Engineer: The target is an SML-like L-rhamnose-binding lectin from Syngnathidae, the seahorse and pipefish family. Its sequence, possibly a single domain, is: MDSYCFRLSVALVLAATSLLQTSAFTVNHGEQMTTCDLYPMNIHHLQCDHGVITVRQALYGRASSHICAEGKSPRELANVKCSRPGTTEQLKKSCDGKSMCEVAIDDFRTPDPCVDTFKYLQTNFSCLPAVTCVVCEESEAHLYCEHGQVIFVFGADFGRRDQTTCARQKPRSEIQNAQCLHPTDIVAMRCNGKKSCRIMASRDVFGEPCEGTYKYLEVSYTCHYPGQDF

The binder is a nanobody of 119 residues, starting as: QVQLQESGGGLVQAGGSLRLSCAASGSGFIILGMGWYRQAPGKEREFVAAISWWGRIEYRDSVKGRFTISRDNAKNTVYLQMNSLKPEDTAVYYCAAQLQVGGLQEQYWGQGTQVTVSS

The two are predicted to dock like this:
Amino acid sequence: MDSYCFRLSVALVLAATSLLQTSAFTVNHGEQMTTCDLYPMNIHHLQCDHGVITVRQALYGRASSHICAEGKSPRELANVKCSRPGTTEQLKKSCDGKSMCEVAIDDFRTPDPCVDTFKYLQTNFSCLPAVTCVVCEESEAHLYCEHGQVIFVFGADFGRRDQTTCARQKPRSEIQNAQCLHPTDIVAMRCNGKKSCRIMASRDVFGEPCEGTYKYLEVSYTCHYPGQDF
Amino acid sequence: QVQLQESGGGLVQAGGSLRLSCAASGSGFIILGMGWYRQAPGKEREFVAAISWWGRIEYRDSVKGRFTISRDNAKNTVYLQMNSLKPEDTAVYYCAAQLQVGGLQEQYWGQGTQVTVSS
Repeated sequence: MDSYCFRLSVALVLAATSLLQTSAFTVNHGEQMTTCDLYPMNIHHLQCDHGVITVRQALYGRASSHICAEGKSPRELANVKCSRPGTTEQLKKSCDGKSMCEVAIDDFRTPDPCVDTFKYLQTNFSCLPAVTCVVCEESEAHLYCEHGQVIFVFGADFGRRDQTTCARQKPRSEIQNAQCLHPTDIVAMRCNGKKSCRIMASRDVFGEPCEGTYKYLEVSYTCHYPGQDF
Repeated sequence: QVQLQESGGGLVQAGGSLRLSCAASGSGFIILGMGWYRQAPGKEREFVAAISWWGRIEYRDSVKGRFTISRDNAKNTVYLQMNSLKPEDTAVYYCAAQLQVGGLQEQYWGQGTQVTVSS
């Protein structure tokens, strides 16, 4: 089995009967997670029970004197106009298209947007439905959309995150490294806006992030009508 | 309510060993990671070691090779095995846990346990 695709969706229970008296679509799309930046080793953890993460906006800094305030002096809380440029883009690069994402707050501390202010990382995100495809190394990924829709890639990674995916008949030494993380924009750059897209899951396309590890391409995308914003 | 309880501190001669334990108790939280910090008199609190619930481990450079952090997820407990102790390791050792409560992920602190290394 060289590849497979499955759907990640917002939790929706569809009955075979007409049980639609309650709205199946809630408007509670937004999630917010706040991590207080306590030195060191703070993890910012995002998770979708259904669907994939789409980061809407993120702040590293301080916009409220009341968030992450326990045990802090008024001076540490006073600057509520503290925001590190580029935080949203960095979160999107790390988390978009994943069902779960962990980032170290260390990666957001530089440059320091406001010295002597106690900071936090706050992310607003949505959990959106997606098609997720897993394509073993040296196999071809095939993304496609029907009905005049085009591909929008949420994210892709060419690496290895577990020891069971694309592991059939592989030596243990080739699948042991489950921390081979290699996020890539290449699938988005080549496939976004197309109705159909084929890309080889190979080192020639994505590079060699983990020598000796048998890798796989994991891609999350959706189909949408041209001109829709994301 | 969250409580962190440290144990295992005490007085030991240089070159000796101690094992610290910290258990998280309470309800309504998810543990993201646990670790150890220390504070000597007149100094700022400093990082010693941490372990995430998914297995990521970090150490302060000065303790690498001498200290080992480990966890027991079933008991919500983290351990710090401290070997080849030096007088410079003398401090109050604080357990810290990064917990998620609702939409907030923050660090909770224990009350500390004294470690004294005599020359």

Where does it sit?

Analyst: On strands comprising target residues Gln32 to Cys36, Ile43 to His45 and Glu102, and on loop residues Leu38 to Asn42, Cys68 and Glu70. Numbering runs sequentially along each chain, without an antibody scheme. All structures and binding outcomes here are computed estimates, not measurements.

Engineer: The first round is R56N, in CDR2. Is that a predicted improvement or a regression in binding?

Analyst: Neither; it performs on par. Arg56 only grazes the target's Ala104, and asparagine only grazes its Glu102, so there seems little to gain or lose. The start remains the running best.

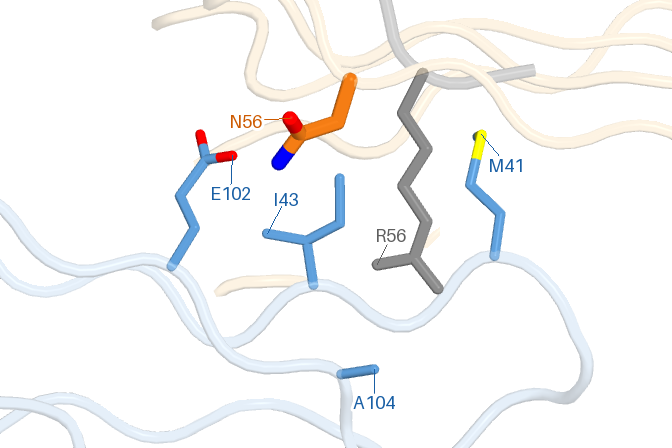
R56N, with the old side chain gray, the new one orange, and target residues Met41, Ile43, Glu102 and Ala104 blue. Throughout, dashed lines are the polar contacts of just the one model drawn; some don't hold up in repeat predictions, and the text doesn't count them.

Engineer: Is the modelled effect of G103S, in CDR3, on affinity positive, negative or null?

Analyst: Null, so glycine stays. Both residues hydrogen-bond to the target's Thr34 backbone to backbone, an interaction that needs no side chain.

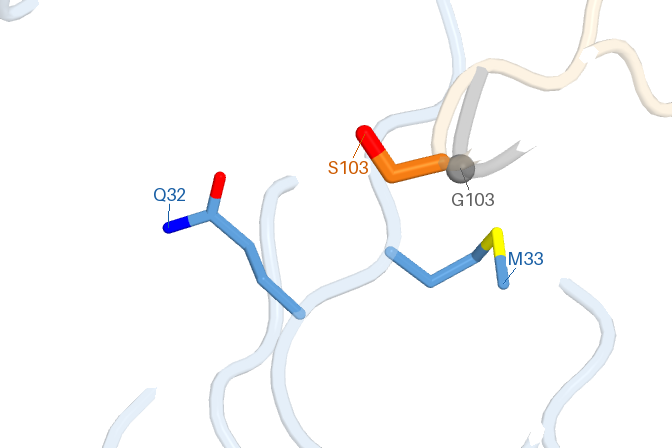
G103S beside target residues Gln32 and Met33.

Engineer: Any predicted binding penalty from Q107I, also in CDR3?

Analyst: None, and no bonus either. Gln107 rests against the target's Leu38, while isoleucine reaches its Met41 too. That looks like a reasonable hydrophobic match, but it brings no clear gain and is not kept.

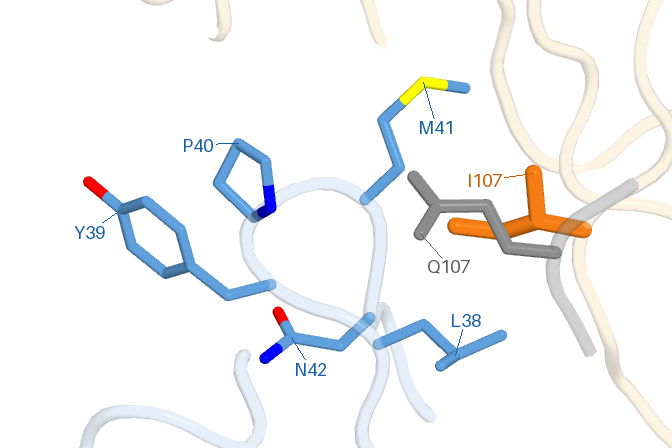
Q107I beside the target loop from Leu38 to Asn42.

Engineer: Does Q100Y improve computed binding?

Analyst: No, it makes it worse. Gln100, in CDR3, lies against the target's Met33. With tyrosine the nanobody cannot be placed reliably, so the new contacts are unknown. The rigid ring may be too bulky here.

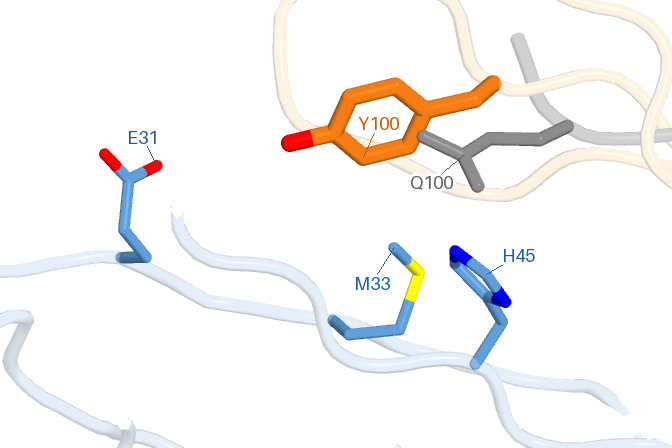
Q100Y with target residues Glu31, Met33 and His45.

Engineer: For predicted binding, is E58Y a step up or down from the running best?

Analyst: Neither. Glu58, in CDR2, has no lasting contact with the target, whereas tyrosine meets the target's Ile43. The added contact brings no evident benefit, so glutamate stays.

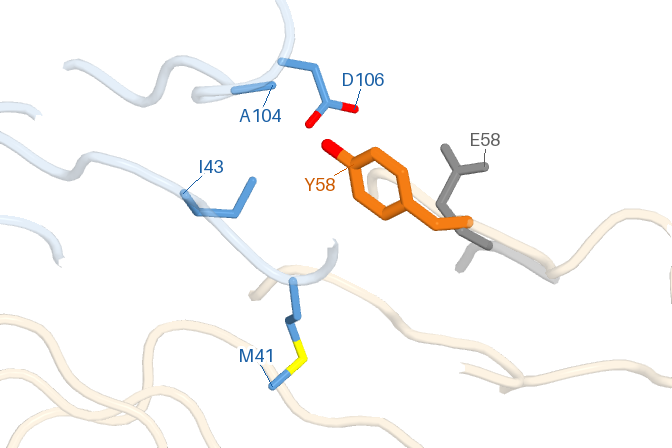
E58Y with target residues Met41, Ile43, Ala104 and Asp106.

Engineer: Is Q105N expected to be positive, negative or null for affinity?

Analyst: Negative. Gln105, in CDR3, nestles among the target's Met33, Thr35 and His45. Its backbone pairs with those of target Thr34 and Cys36, and it also hydrogen-bonds to Thr35 and the His45 backbone. The variant has no dependable placement. Asparagine keeps the amide but is one carbon shorter, so it probably falls short of those partners.

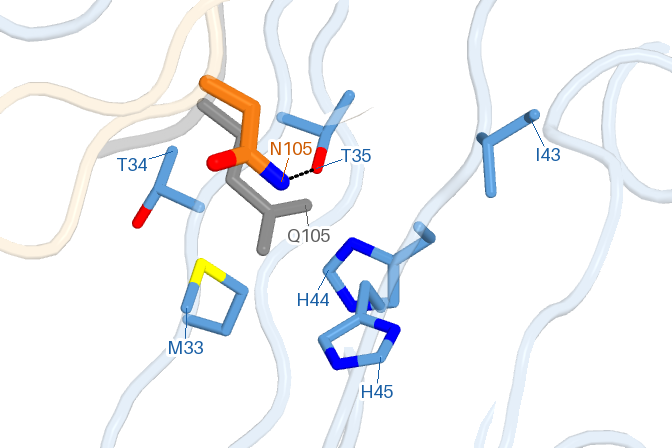
Q105N with target residues Met33 to Thr35 and Ile43 to His45.

Engineer: Does L104G carry a binding penalty in the predictions?

Analyst: Yes, a penalty. Leu104, in CDR3, leans on the target's Thr34, and with glycine the binding arrangement becomes uncertain. Removing the side chain plausibly costs that packing and loosens the loop.

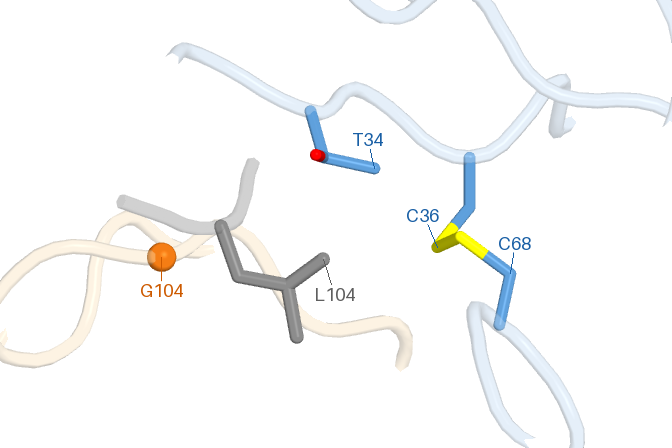
L104G with target residues Thr34, Cys36 and Cys68.

Engineer: Does Q105L improve modelled binding?

Analyst: No, it makes it far worse, and no trustworthy pose emerges. Leucine cannot make glutamine's side-chain hydrogen bonds to the target's Thr35 and His45 backbone. Taken with asparagine, this suggests that the position needs both reach and a polar tip.

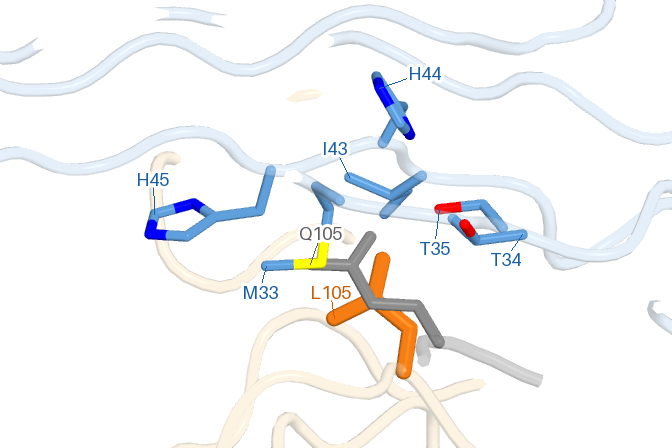
Q105L with target residues Met33 to Thr35 and Ile43 to His45.

Engineer: Is L104H an improvement or a regression in computed binding?

Analyst: A regression. The complex is too uncertain to show what replaces leucine's contact with the target's Thr34. Since both glycine and a polar ring do worse, an aliphatic side chain seems to suit this spot. The running best is still the start.

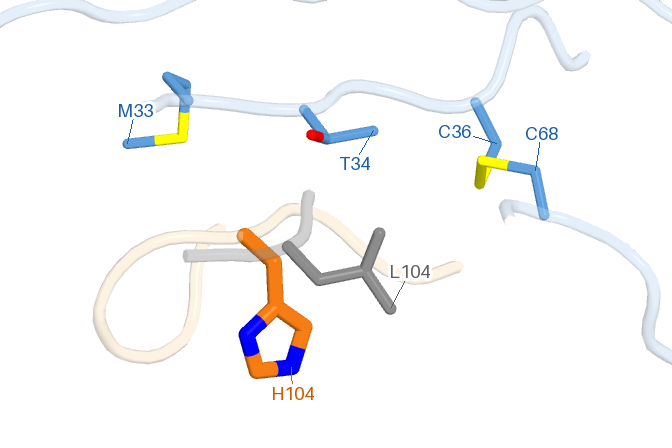
L104H with target residues Met33, Thr34, Cys36 and Cys68.

Engineer: Which way, if any, does S52F in CDR2 move predicted affinity?

Analyst: Upward, giving a new running best. Ser52 makes no consistent contact, but phenylalanine lies against the target's Met41 and Ile43, and the binder's Gln98 now touches Met41 as well. The ring likely covers a hydrophobic patch that serine is too small and polar to use.

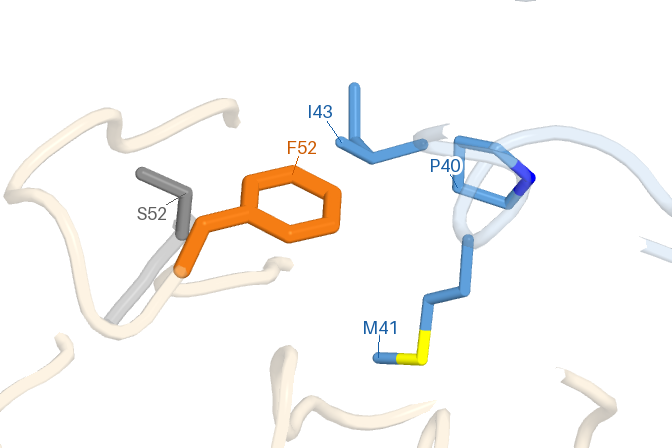
S52F with target residues Pro40, Met41 and Ile43.

Engineer: With Phe52 in place, any expected cost to binding from Q107L?

Analyst: None; it's a bonus, and the replacement is carried forward. In this design Gln107 already touches the target's Leu38 and Met41, and leucine keeps both, presumably as a better nonpolar match. Hydrophobicity may not be the whole explanation, because isoleucine is neutral here. That comparison lacks Phe52, however, so either side-chain shape or background could account for the difference.

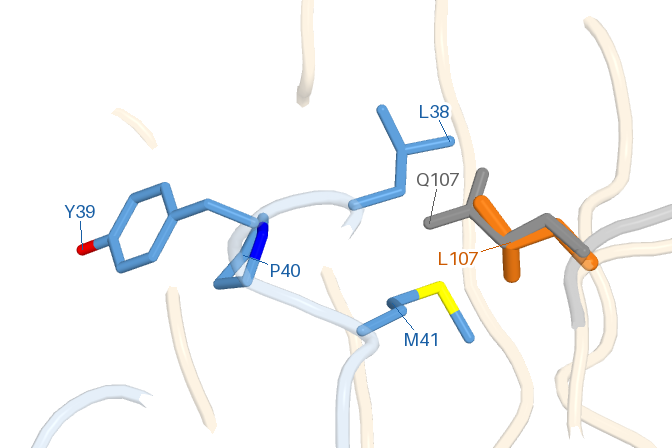
Q107L beside the target loop from Leu38 to Met41.

Engineer: Does E106M, next door in CDR3, improve predicted binding?

Analyst: No, it makes it much worse. Glu106 sits against the target's Cys36, whereas methionine meets its Thr34, and the binder's Trp109 gains contact with target Leu38. This hints at a shifted fit, though the contacts don't explain so large a loss.

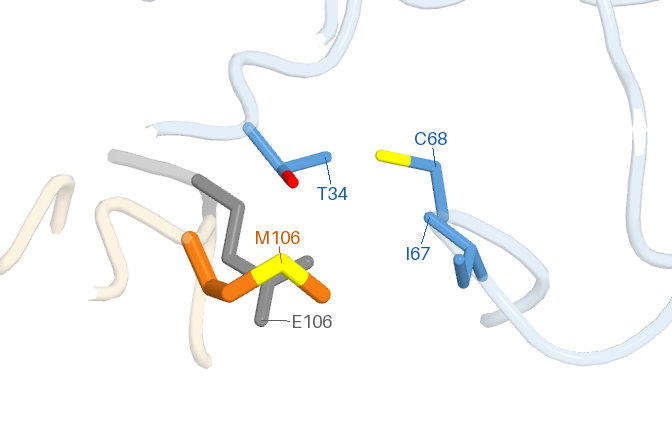
E106M, with the old binder overlaid on the new pose, near target residues Thr34, Ile67 and Cys68.

Engineer: In modelled binding, is L32G an advance or a regression on the running best?

Analyst: A large regression. Leu32, in CDR1, presses against the target's His45, and the glycine variant finds no convincing placement. Leucine may both cover the histidine and steady its own loop, and glycine is poorly suited to either job.

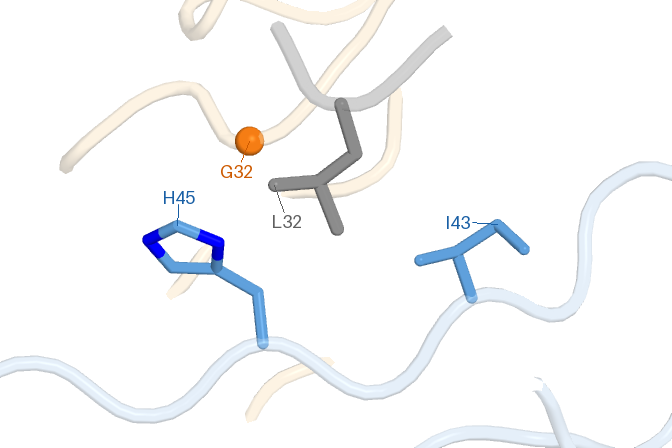
L32G with target residues Ile43 and His45.

Engineer: Is the computed effect of Q98S on affinity positive, negative or null?

Analyst: Strongly negative. Gln98, in CDR3, lies along the target's Met41, Asn42 and Ile43 and hydrogen-bonds to the Ile43 backbone. With serine the pose is unresolved. Its hydroxyl can form hydrogen bonds, but the side chain is probably too short to bridge this gap.

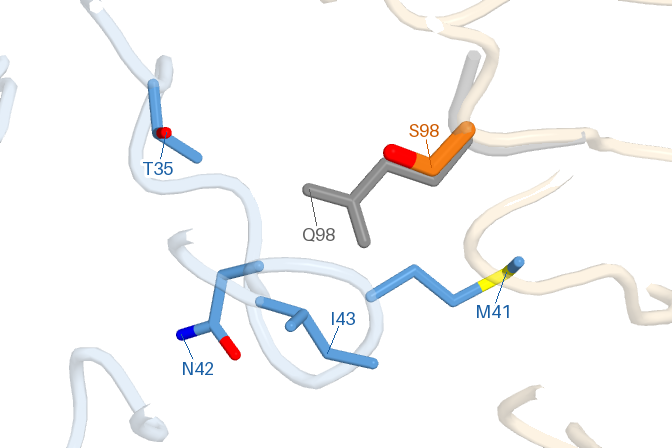
Q98S, with the variant overlaid on the earlier design's pose, near target residues Thr35, Met41, Asn42 and Ile43.

Engineer: Any predicted binding penalty from G102M?

Analyst: No penalty, and no gain. Gly102, in CDR3, just brushes the target's Met33, and methionine finds no stable partner. The extra bulk appears to stay outside the interface, and glycine is retained.

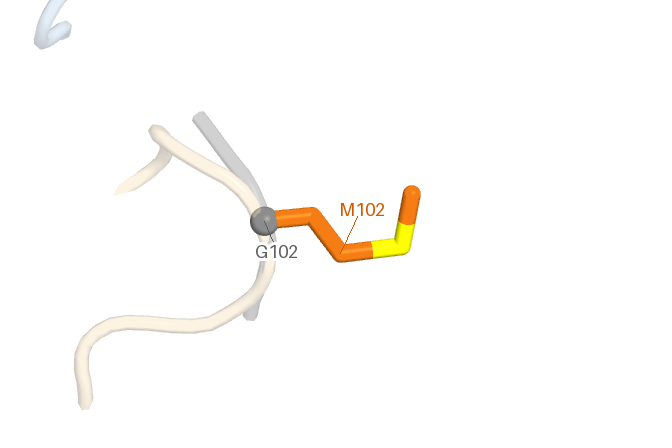
G102M, with no target residue near enough to be drawn.

Engineer: Is W54N, in CDR2, expected to improve binding?

Analyst: Yes, and it joins the running best. Trp54 rests against the target's Glu102, whereas asparagine hydrogen-bonds to it. A small amide plausibly suits a carboxylate better than a bulky ring does. Elsewhere, the binder's Trp109 meets target Leu38, and the binder's Glu106 comes near target Glu70, a potentially unfavorable pairing of like charges.

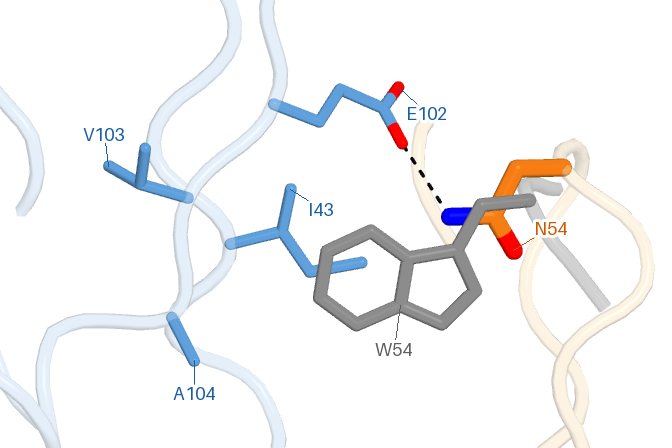
W54N with target residues Ile43, Glu102, Val103 and Ala104.

Engineer: Is G33L, in CDR1, an improvement or a regression in predicted binding?

Analyst: A severe regression, so glycine stays. Either residue only skims the target's Met41, but the surroundings change. The binder's Tyr37 loses its hydrogen bond to the backbone of target Tyr39, and the binder's Phe47 and Ala50 part from target Pro40 and Met41, respectively. Meanwhile the binder's Trp53 picks up target His45 and Met100. The added bulk seems to tip the nanobody away from the target loop.

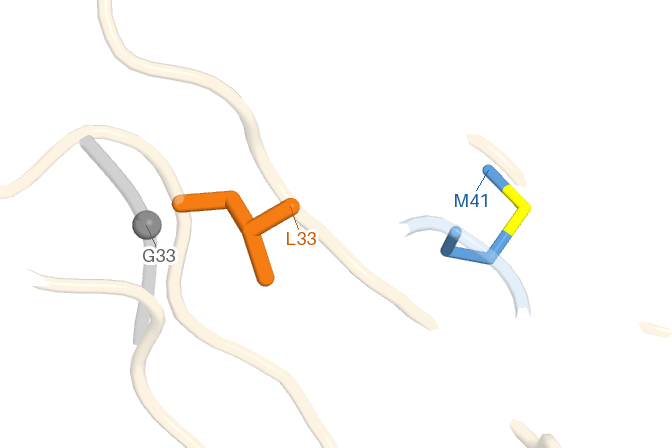
G33L beside target residue Met41.

Engineer: Which design ranks highest overall?

Analyst: The S52F/W54N/Q107L variant. Its predicted binding is far better than the start's, and its interface is modelled with moderate confidence. Its sequence is: QVQLQESGGGLVQAGGSLRLSCAASGSGFIILGMGWYRQAPGKEREFVAAIFWNGRIEYRDSVKGRFTISRDNAKNTVYLQMNSLKPEDTAVYYCAAQLQVGGLQELYWGQGTQVTVSS

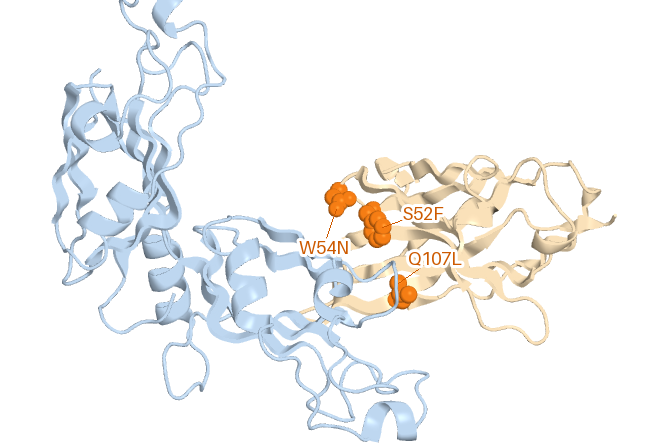
The whole final complex, with the target pale blue, the binder pale orange and the S52F/W54N/Q107L side chains as orange spheres.

Engineer: So what does this target want from a binder?

Analyst: The predictions favor a CDR3 that pairs its backbone with the target's Thr34 and Cys36, with glutamines at binder positions 98 and 105 long enough to hydrogen-bond to the Ile43 and His45 backbones. Around that core, they favor the binder's Leu32 against target His45, Leu104 against Thr34, Gln100 against Met33 and Glu106 against Cys36.

The target's hydrophobic Leu38, Met41 and Ile43 are best served by phenylalanine at binder position 52 and leucine at 107, while the framework's Tyr37 and Phe47 hold the loop at target Tyr39 and Pro40. Facing the target's Glu102, a small hydrogen-bond donor, asparagine, is preferred at binder position 54.

On the binder, the predictions argue against shortening either core glutamine, making 105 nonpolar, or giving up the leucines at 32 and 104. They also disfavor tyrosine at 100, methionine at 106 and leucine's bulk at 33. The replacements tried at 56, 58, 102 and 103 make little difference, even where one adds a contact.